Target, the MiAMP1 protein from Actinomycetes: MKKFVLTSVFTAAIVAGTAGAAYASQYVAYEGPGFTGRSVVIDRCGVSNIPFNGSYKWYGDGQSGRMYNQPNAEGVAHFTLASNRNAEQRTPVGWKSIFIVC

Starting design, a 93-residue minibinder: MSEKLKEAEEYAKKFGYKSISELISKFKNSEEYDDDFVDLIKNILFVLSVIYEDDPEIQSEAEELYEMAQEVDEDTIEELEEKLKALIEKVNQ

A model of the two together, with the target as the first chain:
Amino acid sequence: MKKFVLTSVFTAAIVAGTAGAAYASQYVAYEGPGFTGRSVVIDRCGVSNIPFNGSYKWYGDGQSGRMYNQPNAEGVAHFTLASNRNAEQRTPVGWKSIFIVC
Amino acid sequence: MSEKLKEAEEYAKKFGYKSISELISKFKNSEEYDDDFVDLIKNILFVLSVIYEDDPEIQSEAEELYEMAQEVDEDTIEELEEKLKALIEKVNQ
């Protein structure tokens, strides 16, 4: 039986998100794992290429994000980041582009 | 199919593992439900989505489990673990 050591960061972020403005959701791409190094914020509608894949944070605030393992949203969208929920990954991801649905 | 498997092996290396087999082994042998375990689940789901890119059933299952992983807590982590084990077994036949 494994010990449970998860943090509650996801729950608190969901509540904070409902107080926000009606702006686009945000994908924050980090150069290094654990949300370290340089970062960029992607918050515009449509296709954006993701320049860093060390870690990410997603702030869902009205718009979903479709994730691609190719640049320019080519191929199949493998996952969808929800319009009403935050997400994150502290370790590297394989996504090279995002389509933010407006 | 072997092209997508080669691509998936490259992603496993990018994630810090020697192979897909090592990635899966670390998941199966994990001793704790922590943030690293949840990220390991997400990495495996990404690898499966690459391998089975043209299989809508596997893609749908992988996306469902990835969504579960984003909301996972102490009440749901065991179900997520068991569902991923089942998906891995299903694709290995």

The site joined the target's strand residues Tyr56, His78, Phe79 and Thr80 to its loops around Lys2–Val5 and Arg90–Trp95. The binder met it mainly with helices 3 and 4 and the loop before helix 3. All structures and binding outcomes here were predictions, with no experimental measurements behind them. Each trial mutated the parent, the best binder so far.

## Trial 1: Lys14Leu + Val38Phe

Lys14 grazed target Asn53 and Pro92, and Val38 grazed target Leu6. The pair was predicted to be tolerated, and the parent stayed. Phe38 packed on target Phe10, but binder Gln70 lost its hydrogen bond to target Tyr56, perhaps cancelling the gain.

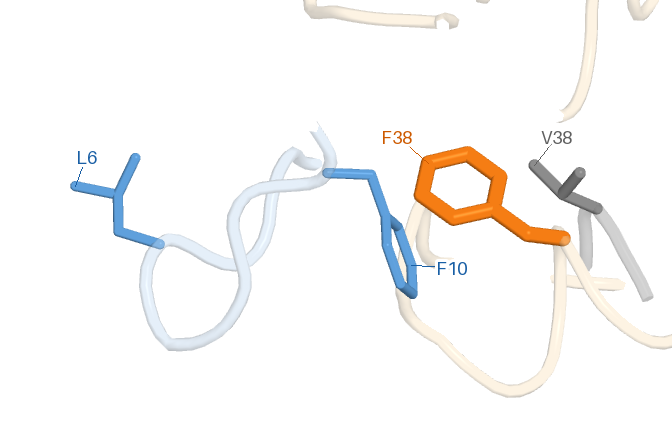
Val38Phe near target Leu6 and Phe10, with the old side chain gray, the new one orange and target residues blue. Here and below, any dashes link polar atoms that lie close in one sampled model; the text counts only contacts that most of the models share.

## Trial 2: Glu63His + Glu74Phe

Glu63, in helix 4, packed on target Phe79 and hydrogen-bonded to Thr80; Glu74 packed on target Phe4. Replacing both was predicted to be severely damaging. No reliable binding arrangement emerged, and either mutation could have been responsible.

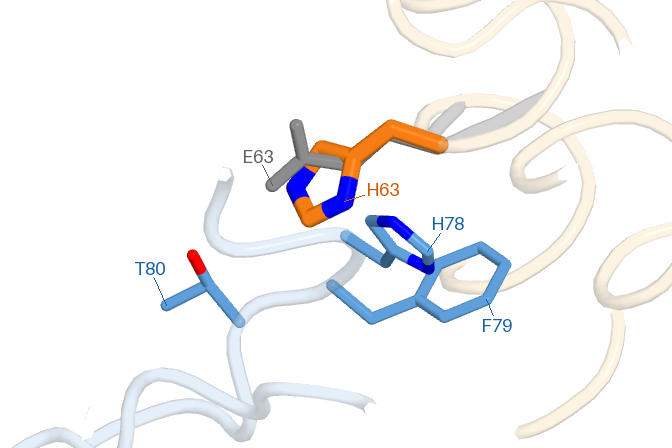
Glu63His overlaid on the parent's pose, near target His78, Phe79 and Thr80.

## Trial 3: Glu32Gln + Glu63Arg

Glu32 only brushed target Lys2, Lys3 and Val5, while Glu63 held target Phe79 and Thr80. This pair was predicted to be highly damaging, leaving the placement uncertain. Arginine, long and positive, may have suited Thr80's hydrogen bond poorly.

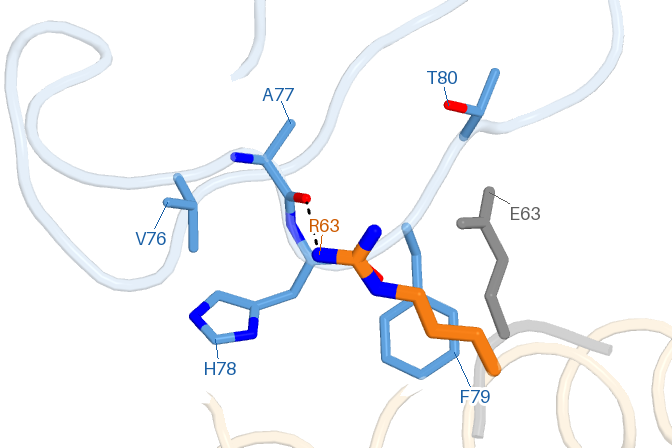
Glu63Arg near target His78, Phe79 and Thr80.

## Trial 4: Tyr11Gln + Asp35Glu

Tyr11, in helix 1, rested on target Gly94, and Asp35, in helix 3, formed a salt bridge with target Arg90. The mutations were predicted to be advantageous, and this design became the parent. Gln11 hydrogen-bonded to the Gly94 backbone, while Glu35 kept the bridge and added packing on Arg90, plausibly through its extra methylene. Either could have supplied the gain.

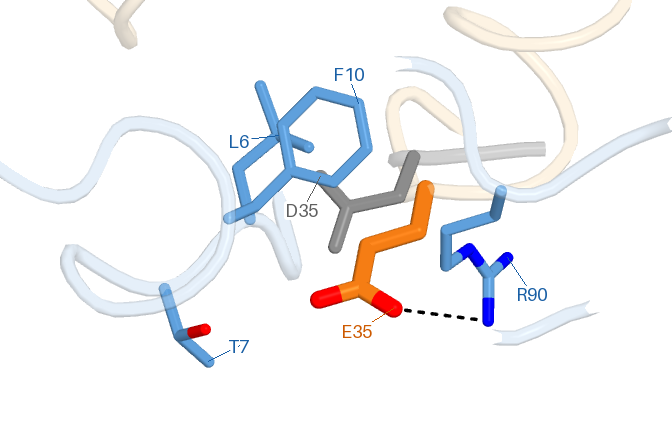
Asp35Glu near target Phe10 and Arg90.

## Trial 5: Phe15Met + Phe46Leu + Glu63Tyr + Glu67Gln

Phe15 packed on target Pro92, and Phe46 on target Gly94 and Trp95. Glu63 bonded to target Thr80, and Glu67 paired with target Arg85. The set was predicted to be very damaging, and no dependable complex formed. Disturbing several contacts together obscured the cause.

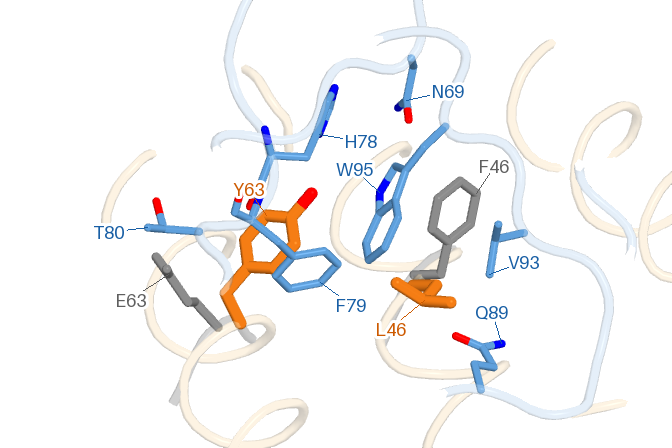
Glu63Tyr and Phe46Leu overlaid on the parent's pose, near target Phe79, Thr80 and Trp95.

## Trial 6: Glu7Val + Phe46Gln + Glu53Asp + Glu74His

Glu7 grazed target Asn69, and Phe46 lay on target Gly94 and Trp95. Glu53 contacted target Val76 and His78, and Glu74 target Phe4. These mutations were predicted to be tolerated, without displacing the parent. The binder shifted, and Gln46 hydrogen-bonded to target Tyr56, Gln89 and Trp95. That may have offset the lost contacts with target Lys2, Lys3, Phe4 and Pro92.

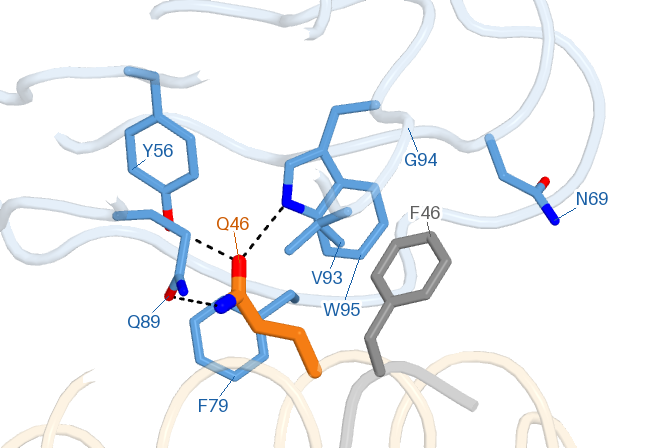
Phe46Gln near target Tyr56, Gln89 and Trp95.

## Trial 7: Lys4Arg + Lys14Glu + Glu63Gly + Glu67Asp

Lys4 had no stable partner, and Lys14 skimmed target Pro92. Glu63 held target Phe79 and Thr80, and Glu67 bridged to target Arg85. The combination was predicted to be strongly damaging. Asp67 kept its bridge and Glu14 gained one with target Lys96, but Gly63, lacking a side chain, gave up the Thr80 bonds. That loss probably mattered more.

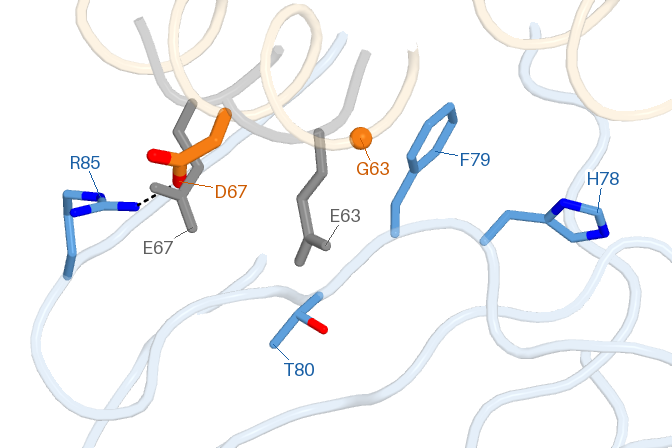
Glu63Gly and Glu67Asp near target Phe79, Thr80 and Arg85.

## Trial 8: Leu45Met + Val50Pro + Glu71Ala + Glu74Phe

In helix 3, Leu45 brushed target Phe79, and Val50 target Asn69 and His78. Glu71 packed on target Arg85, and Glu74 on target Phe4. Together the mutations were predicted to be severely damaging. Phe74 still reached Phe4, but binder Glu35 and Asp39 lost their bridges to target Arg90, suggesting that helix 3 had been disturbed.

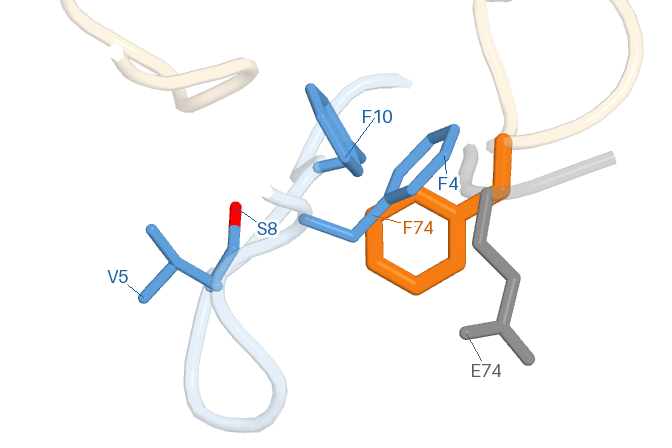
Glu74Phe near target Phe4, Val5 and Phe10.

## Trial 9: Val50Ile + Gln59Met

Val50 and Gln59 both lay at the fringe of target His78. The pair was predicted to be highly damaging. Neither new side chain packed firmly, and the binder moved, breaking the bridge from its Asp39 to target Arg90. Such light contacts did not explain so large an effect.

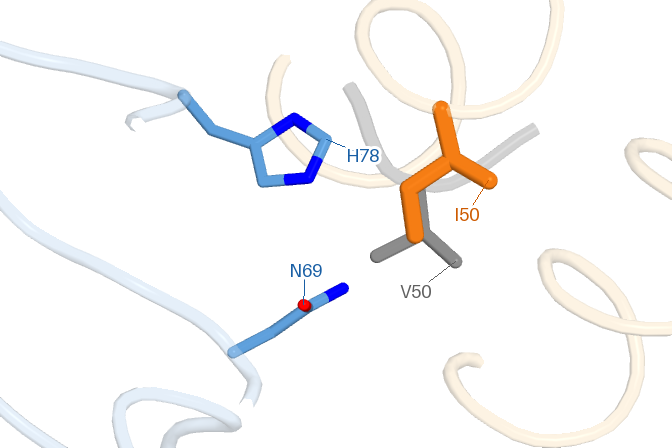
Val50Ile near target Asn69 and His78.

## Trial 10: Glu32Val + Asp34Tyr

In the loop before helix 3, Glu32 grazed target Lys2, Lys3 and Val5, and Asp34 packed on Val5. Their replacement was predicted to be very damaging, with no credible placement. Removing two acids near target lysines may have weakened attraction or reshaped the loop.

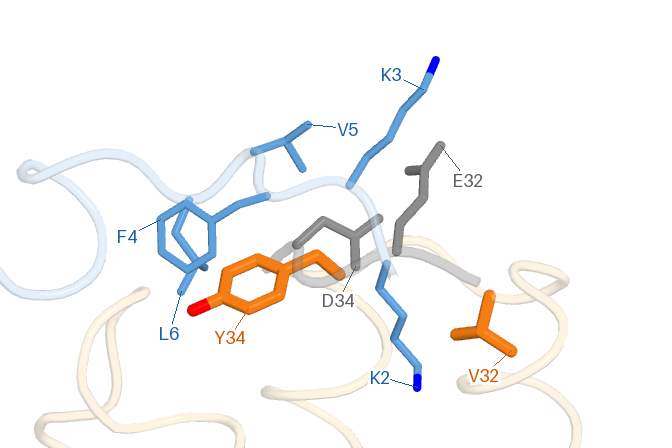
Glu32Val and Asp34Tyr overlaid on the parent's pose, near target Lys2, Lys3 and Val5.

## Trial 11: Glu35Asp + Ala62Leu

Glu35 packed and paired with target Arg90, while Ala62 skimmed target Phe79. The mutations were predicted to be strongly damaging. Asp35 turned to target Ser8, Leu62 found no lasting partner, and neighbouring binder Glu63 lost its bond to the target Thr80 backbone. Aspartate had reached Arg90 in the starting design, so leucine's bulk may have contributed.

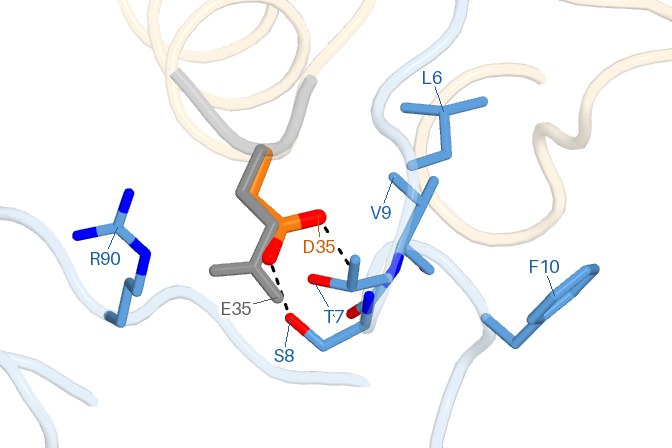
Glu35Asp near target Ser8 and Arg90.

## Trial 12: Glu7Asp + Ser30His + Glu63Phe + Ile77Val

Glu7 brushed target Asn69, and Ser30 target Lys2. Glu63 bonded to target Thr80, and Ile77 packed on target Phe4. This set was predicted to be severely damaging, and its position on the target was unresolved. Phenylalanine's side chain cannot form those Thr80 bonds, one possible cause.

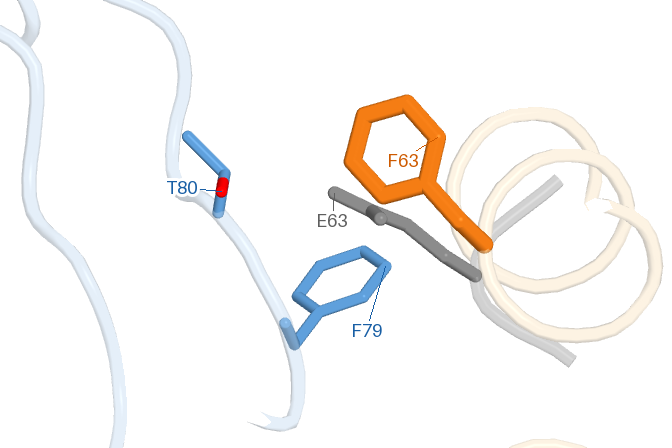
Glu63Phe near target Phe79 and Thr80.

## Trial 13: Glu31Arg + Asp39Lys

Glu31 grazed target Lys2 and Lys3; Asp39 bridged to target Arg90 and packed on Thr91. Reversing both charges was predicted to be highly damaging, and no convincing complex emerged. Both new residues would have faced positive partners, so repulsion was a likely factor.

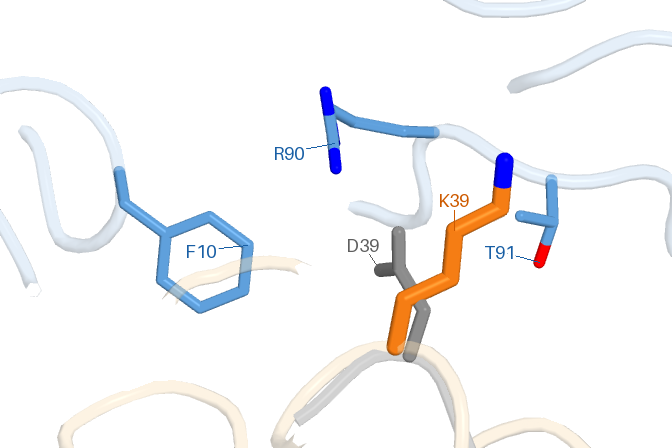
Asp39Lys overlaid on the parent's pose, near target Arg90 and Thr91.

## Trial 14: Glu31Tyr + Asp39Thr + Leu45Ser + Val50Ser

Asp39 paired with target Arg90, while Glu31, Leu45 and Val50 lightly touched target Lys2, Phe79 and His78, respectively. The four were predicted to be very damaging, with no settled pose. Neutral threonine could not keep the bridge, and the serines may have weakened helix 3.

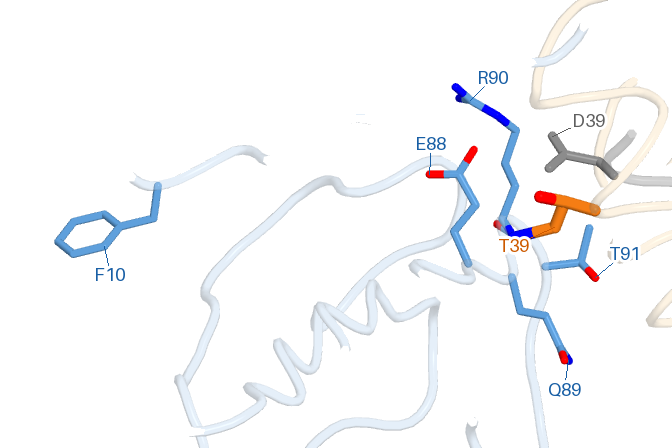
Asp39Thr near target Gln89, Arg90 and Thr91.

## Trial 15: Phe15Leu + Ser30Glu + Glu63Thr + Tyr66Val

Phe15 rested on target Pro92, Ser30 grazed target Lys2, and Glu63 bonded to target Thr80. Tyr66 packed on target Phe79 and Trp95 and hydrogen-bonded to Tyr56 and Gln89. The set was predicted to be strongly damaging, leaving no trustworthy placement. Valine lacks tyrosine's ring and hydroxyl, a plausible cause that was never isolated.

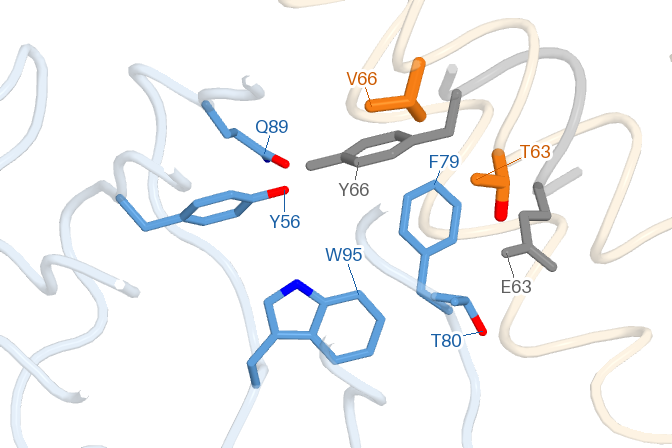
Tyr66Val and Glu63Thr near target Tyr56, Phe79, Thr80 and Trp95.

## Trial 16: Asp36Glu + Leu45Asn + Glu63Leu + Ala69Val

Asp36 bridged to target Arg90, Leu45 brushed target Phe79, Glu63 bonded to target Thr80, and Ala69 had no regular partner. These mutations were predicted to be severely damaging, and the binder found no reliable position. Nonpolar Leu63 may have left Thr80 without a hydrogen-bond partner.

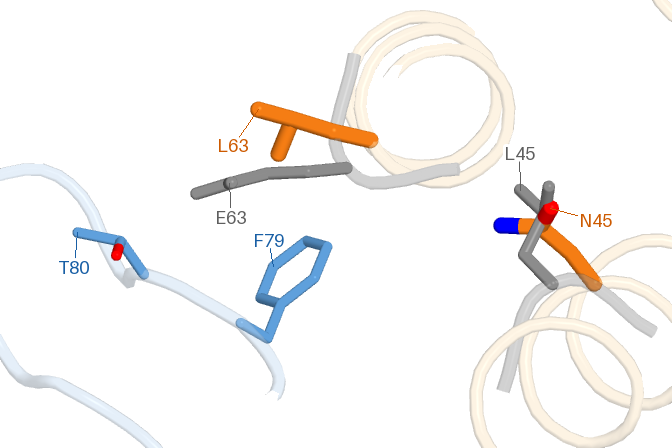
Glu63Leu and Leu45Asn near target Phe79 and Thr80.

## Trial 17: Phe15Met + Asn43Asp + Gln59Met + Glu63Asn

Phe15 packed on target Pro92, and Asn43 hydrogen-bonded to target Gln89 and Thr91. Gln59 grazed target Ala77 and His78, and Glu63 held target Phe79 and Thr80. The combination was predicted to be strongly advantageous and became the parent. Met15 kept the Pro92 contact, Asp43 kept both bonds and added Thr91 packing, and Met59 packed on His78 and Phe79. Asn63 retained Phe79 packing and the Thr80 backbone bond, suggesting that an amide could stand in for the acid. Both methionines had appeared in damaging sets, so no single mutation could take the credit.

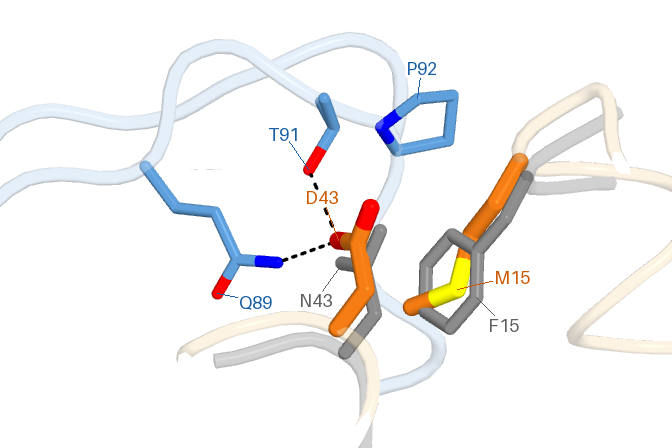
Asn43Asp and Phe15Met near target Gln89, Thr91 and Pro92.

## The design and its target

The best design carried Tyr11Gln + Phe15Met + Asp35Glu + Asn43Asp + Gln59Met + Glu63Asn. It had a confidently modelled interface and was predicted to bind far better than the start.

Final sequence: MSEKLKEAEEQAKKMGYKSISELISKFKNSEEYDEDFVDLIKDILFVLSVIYEDDPEIMSEANELYEMAQEVDEDTIEELEEKLKALIEKVNQ

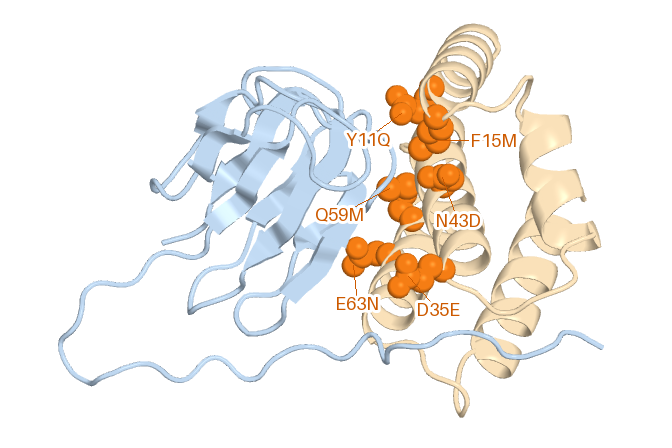
The final complex, with the target pale blue, the binder pale orange and side chains that differ from the start as orange spheres.

The predictions favored acids at binder positions 35, 36 and 39 around target Arg90, and Asp43 bonding to target Gln89 and Thr91. Binder Tyr66, Met59 and Asn63 covered target Phe79, with Phe46 on target Trp95, though Gln46 was tolerated in one combination. Position 63 appeared to need a polar side chain able to bond to the target Thr80 backbone, either glutamate or asparagine. Binder Gln11 and Met15 engaged target Pro92, while Tyr33 and its acidic loop lay along target Lys2–Val5.

The predictions disfavored removing or reversing those acidic charges, putting aromatic, nonpolar or positive residues at 63, shrinking Tyr66 and replacing Val50. Every trial combined mutations, so each of these preferences remained an inference.